Student: The target is a phage tail protein from Nocardiaceae, with this sequence: MSTPGWPLKYTMDVDGAPFEVRARYAVRGPLGNAYPAGVADLEIDIEGLRDAQALTVLGRRILADHPACRRVVLPVAAGDLVAIGHAEDAGFRYVVDVDVRGELSQITELSLMVLEPGWVTEIGRSQR

The starting minibinder is: QFKNDFYTFRLGGKKMTLTSKQAKKIMDELVKQGYLKEEYEDLDDMMFDAIKVIAEMFRELVQ

A model of the two together, with the target as the first chain:
């Protein structure tokens, strides 16, 4: 499978300058065979966005624009604690590591950072 | 019905591979024990929630 495109784009203002984030349905990208991807799951590529507050706003906007989406998925390199911490600061939660096969058949180990809407999170949480 | 014949993920750095039959048995047990709801329209959504539960339980046990 060739690398699929990124048909969804989100532009936001970060420190007075426009910043663009890309998204695609996970089933249409390389994650689609790496985890049990729902048909409405959205993978995002934040490409250097280091503002956790901006990432929070983006995640919530994506969920609002896509009411059927159960998961906004931000894959990061496994063991990249800075990227993991950045995603956690923005409200994503670490779920699990997966292996993804790339264009040259190489295996990349990724940590799936996932943002779920309240209606999914409330159901998945039984008590504490 | 499941999208894949196998489900692979990592817990504590170790690779876990489940056939769809094994995954079904695990999901049925999680439902029986009250950790997973029974009613899903898509079994891939159910399996993702099962993986989330298993990973959370694993991290709590190995703290």
């Amino acid at each position: 499978m060739s690398t699929p495109g990124w048909p969804l784009k989100y532009t936001m203002d970060v420190d007075g300058a426009p910043f663009e984030v890309r998204a695609r349905y996970a089933v249409r990208g390389p994650l689609g065979n790496a985890y049990p991807a729902g048909v409405a799951d959205l993978e995002i590529d934040i490409e250097g966005l280091r503002d956790a507050q901006a990432l929070t706003v983006l995640g919530r906007r994506i969920l609002a624009d896509h009411p059927a989406c159960r998961r906004v998925v931000l894959p990061v390199a496994a063991g990249d604690l800075v990227a993991i911490g950045h995603a956690e600061d923005a409200g994503f939660r670490y779920v699990v590591d997966v292996d993804v096969r790339g264009e040259l058949s190489q295996i990349t180990e990724l940590s799936l950072m996932v943002l779920e809407p309240g209606w999914v999170t409330e159901i998945g949480r039984s008590q504490r | 019905q499941f999208k894949n014949d196998f489900y692979t993920f990592r817990l504590g750095g170790k690779k876990m591979t489940l056939t769809s039959k094994q995954a079904k048995k695990i999901m049925d047990e999680l439902v029986k024990q009250g950790y997973l709801k029974e009613e899903y329209e898509d079994l891939d959504d159910m399996m993702f929630d099962a993986i989330k539960v298993i990973a959370e339980m694993f991290r709590e046990l190995v703290q």

Tutor: Every structure and outcome here is a computed prediction, and no binding has been measured.

Student: The binder's F9, in its first strand, rests against target V96. What does F9L do?

Tutor: Predicted affinity falls. Leucine still reaches V96, but probably covers this hydrophobic spot less fully than the aromatic ring.

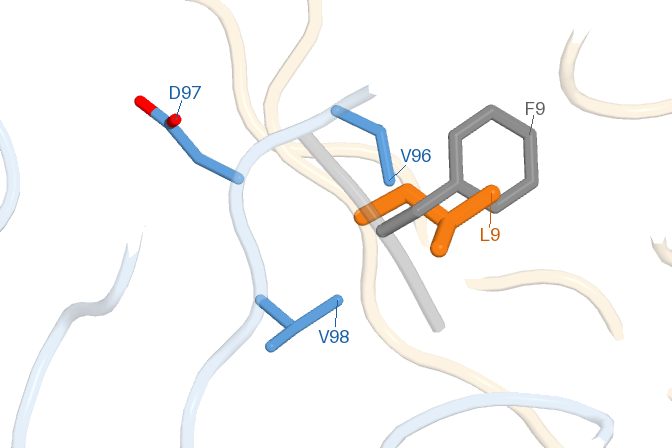
F9L near target V96, D97 and V98, with the old side chain gray, the new one orange and target residues blue. Here and below, any dashes link polar atoms that lie close in one sampled model; a bond that most other predictions lack is treated as absent in the text.

Student: And F9A/D49Y? Besides F9's contact with V96, this alters D49 in the binder's second helix, which forms a salt bridge with target R70 and lies near the like-charged E116.

Tutor: It is predicted to bind far worse, with no reliable placement on the target. Losing the ring, the salt bridge or both could be responsible.

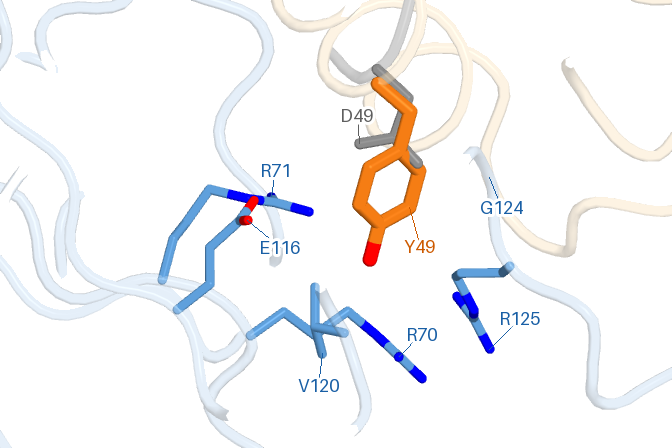
D49Y with target residues including R70, R71 and E116.

Student: Q33, in the binder's first helix, has no lasting contact with the target. What about Q33N?

Tutor: Predicted binding is about the same. Asparagine makes no contact either, so this conservative edit seems to matter little.

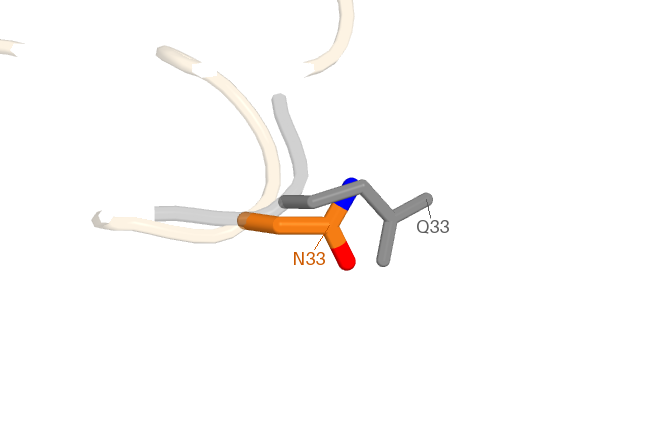
Q33N, with no target residue near enough to draw.

Student: F48L/R59N changes the second helix. F48 nestles among target Y35, R71, V95 and V114, while R59 touches Y94 and hydrogen-bonds to the V95 backbone.

Tutor: Predicted affinity drops sharply, and the binder's position becomes uncertain. Leucine may underfill the pocket and asparagine may fall short of the backbone, but their effects cannot be separated.

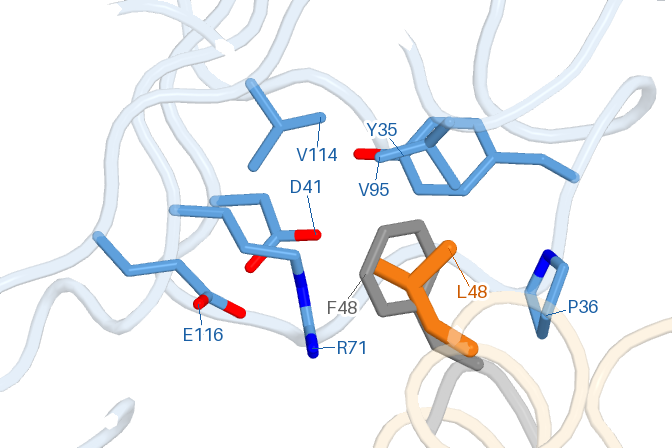
F48L with target residues including Y35, R71, V95 and V114.

Student: On that helix, D45 forms salt bridges with target R70 and R71, close to the target's acidic D41. How does D45Q fare?

Tutor: It is level with the current lead by the score. Q45 touches target G38 and R70. Binder Y7 gains target Y35, F48 gains P36, and binder D42 hydrogen-bonds to the target's V39 backbone. These additions and reduced repulsion may offset the lost salt bridges. The lead keeps D45.

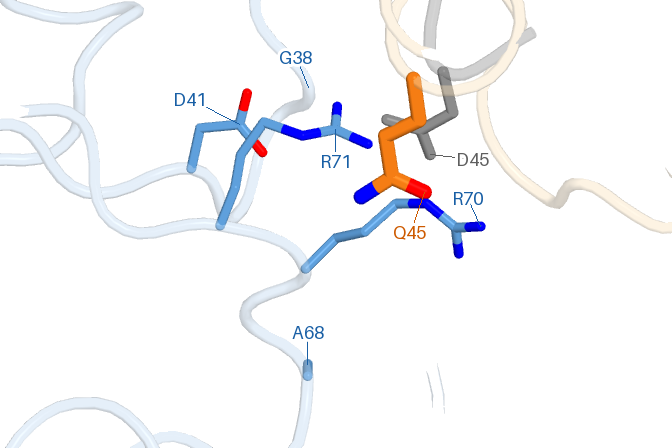
D45Q with target G38, D41, A68, R70 and R71.

Student: What about Y40L/F48M? The binder's loop residue Y40 only grazes target R70, and F48 occupies the pocket around Y35 and V95.

Tutor: Predicted binding is much weaker, and no dependable pose emerges. Flexible methionine may be a poor substitute for the ring, though Y40L could also contribute.

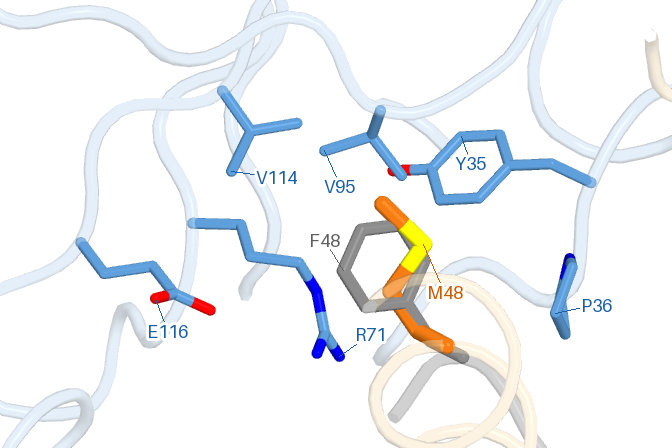
F48M with target residues including Y35, R71, V95 and V114.

Student: E56, in the second helix, makes no consistent target contact. What happens with E56R?

Tutor: Predicted affinity rises, and this candidate becomes the current lead. R56 forms a salt bridge with target E122, and binder A55 now meets V96. A long, positive side chain plausibly suits an acidic neighbor that glutamate would repel.

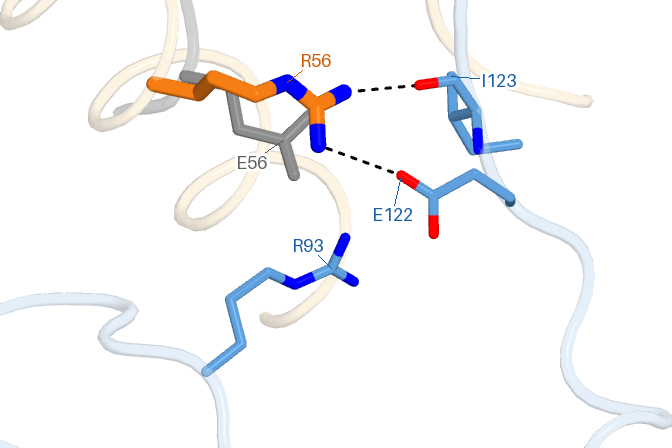
E56R with target R93, E122 and I123.

Student: Next is K37E/D44T. The binder's loop residue K37 touches target T121 and I123, near the positive R70. D44, in the second helix, lies against target P36.

Tutor: This candidate is predicted to bind better, so both edits join E56R in the current lead. E37 keeps I123 and removes the like-charge pairing with R70. T44 touches both P36 and A37, and binder D45 no longer sits close to target D41. Less repulsion and a snugger fit may both help, but neither edit can take sole credit.

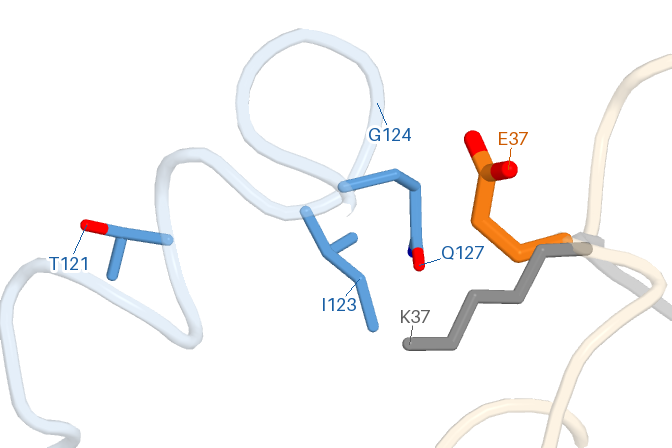
K37E with target T121, I123, G124 and Q127.

Student: The binder's K3 sits in a loop and has no stable target contact in the current lead. Does K3R change anything?

Tutor: It is far inferior by the score, and the binder cannot be placed with confidence. The charge is unchanged, and the contacts offer no explanation.

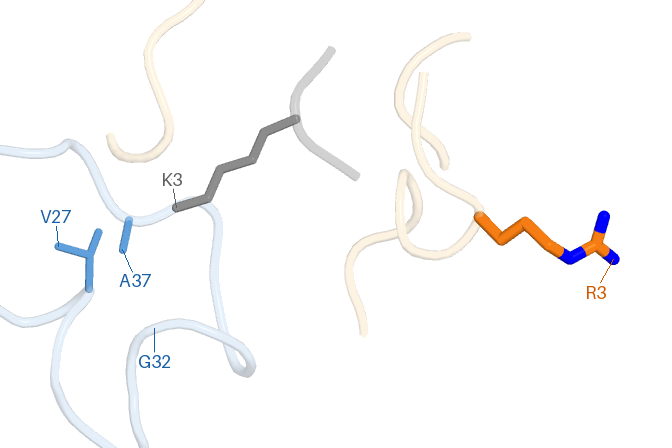
K3R laid onto the earlier design's pose, with target V27, G32 and A37.

Student: How about T44D/M47F? T44 touches target P36 and A37, and M47, a helical turn along, also touches P36.

Tutor: Predicted affinity is much lower. Both new residues touch P36, and binder Y7 and F48 gain Y35 and P36 respectively. However, position 44 loses A37, and D45 is again near target D41. Binder R10 fits less closely against D99, and A55 leaves V96. The restored charge or the bulky ring may unsettle the fit.

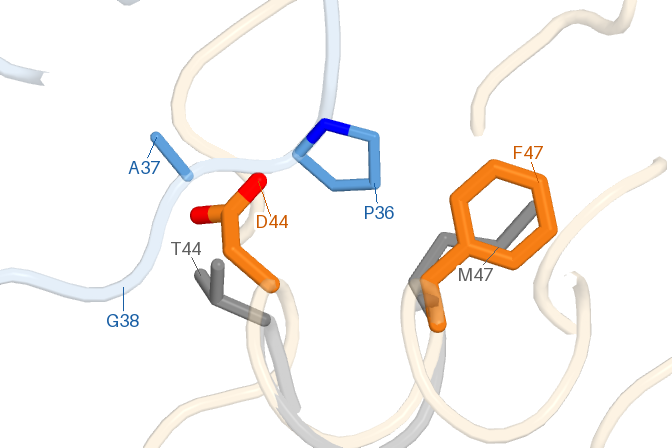
T44D/M47F with target P36, A37 and G38.

Student: And M47F/F58Y? M47 leans on target P36, while F58, later in the same helix, has no regular target contact.

Tutor: It is predicted to bind much worse. F47 keeps P36 and Y58 stays clear of the target, but the binder settles differently. Its F2 gains P36, Y7 gains Y35, and N4 hydrogen-bonds to the G32 backbone. Meanwhile T44 loses P36 and A37, and R10 loses its packing with D97. The ring at 47 may crowd T44 away, although F58Y cannot be excluded.

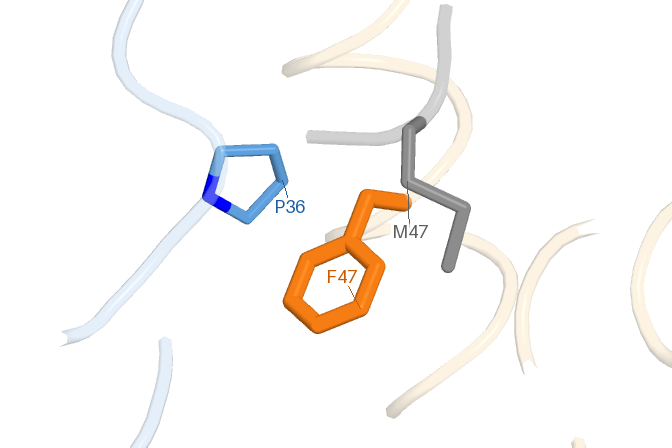
M47F with target P36.

Student: L43, early in the second helix, does not hold any target contact. What does L43P give?

Tutor: Predicted affinity is essentially unchanged, and the lead keeps L43. P43 also stays off the target. Helices often tolerate proline in their first turn, which may apply here.

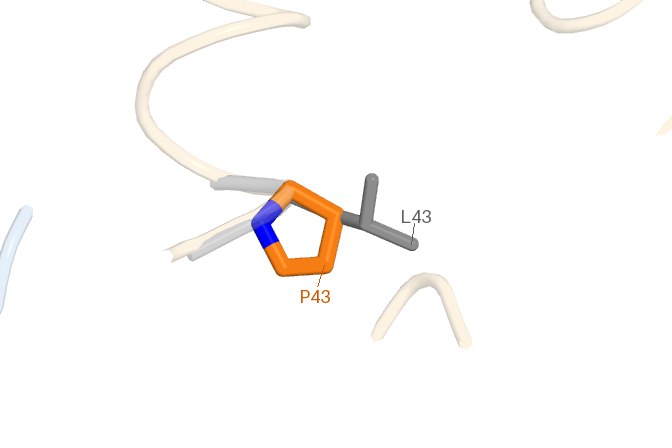
L43P, with no target residue close enough to show.

Student: What of K3R/E29I? Neither K3 nor the first helix's E29 engages the target consistently.

Tutor: Predicted binding is far weaker. R3 hydrogen-bonds to the target's A37 backbone, and I29 makes no contact. The result resembles K3R alone, and these contacts do not account for it.

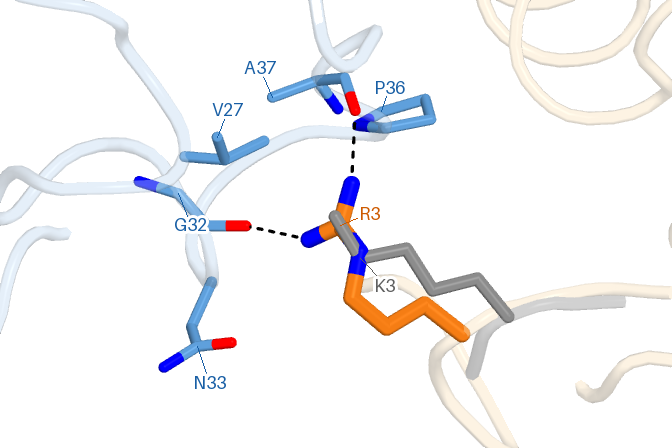
K3R with target V27, G32, N33, P36 and A37.

Student: M46 is in the second helix, also without a lasting target contact. How does M46Q compare?

Tutor: Predicted affinity falls steeply. Q46 stays off the target, yet the binder repositions, losing the packing of R10 with target D99 and A55 with V96. Methionine may support the binder's own core in a way polar glutamine cannot.

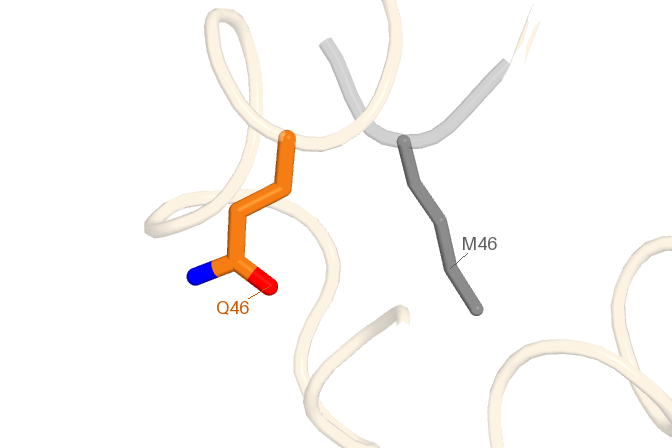
M46Q with the old binder laid onto the new pose and no target residue near enough to draw.

Student: And K3R/M47F, changing the unengaged K3 along with M47, which rests on target P36?

Tutor: This candidate is much inferior by the score, with no trustworthy pose. K3R alone had a similar effect, so this says little about F47 itself.

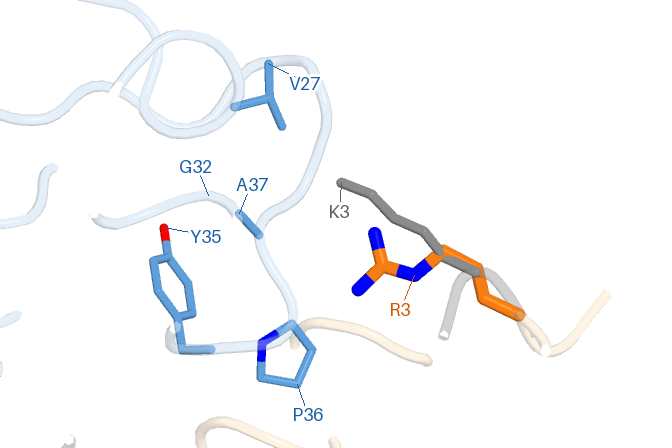
K3R laid onto the earlier design's pose, with target V27, G32, Y35, P36 and A37.

Student: The binder's loop residue E39 has no persistent target contact. What does E39V do?

Tutor: It is predicted to bind worse. Valine makes no contact either. Binder E37 gains target R125, but D45 loses its salt bridge with R70. The loop may rearrange, though that lost bridge is a doubtful explanation, since D45Q was tolerated.

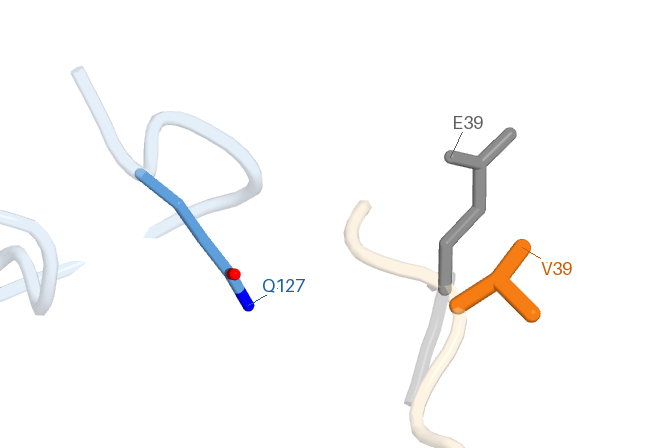
E39V with target Q127.

Student: Which design comes out best overall?

Tutor: The one carrying K37E/D44T/E56R. It is predicted to bind far better than the start, with a confidently modelled interface. Its sequence is: QFKNDFYTFRLGGKKMTLTSKQAKKIMDELVKQGYLEEEYEDLTDMMFDAIKVIARMFRELVQ

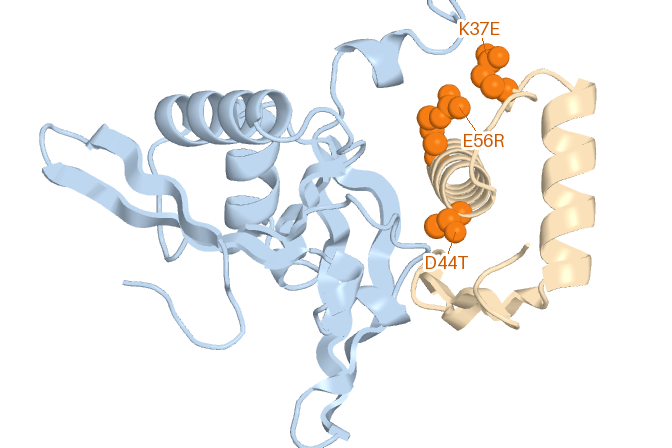
The final complex, with the target pale blue, the binder pale orange and side chains that differ from the start as orange spheres.

Student: So what does this target want from a binder?

Tutor: The predictions favor hydrophobic cover for two target patches. The strand around V95 and V96 is met by binder F9, I51, K52 and A55, and the loop around P36 by Y7, T44, M47 and I51. F48 reaches between them. Phenylalanine is preferred to leucine at 9 and looks advisable at 48, though that position was only changed alongside others.

Polar contacts frame these patches. Binder R10 pairs backbones with target D97 and forms salt bridges with D99 and E109, while R59 holds the V95 backbone. Binder D49 pairs with R70, and K52 with E116. Position 45 accepts aspartate or glutamine. The predictions also favor glutamate at 37 together with threonine at 44, and arginine at 56, although its bridge to E122 is not among the final design's steady contacts.

They argue against arginine at 3, glutamine at 46 and valine at 39, even though the original residues there make no steady target contact in the final design. Phenylalanine at 47 is also suspect, though it never appeared alone.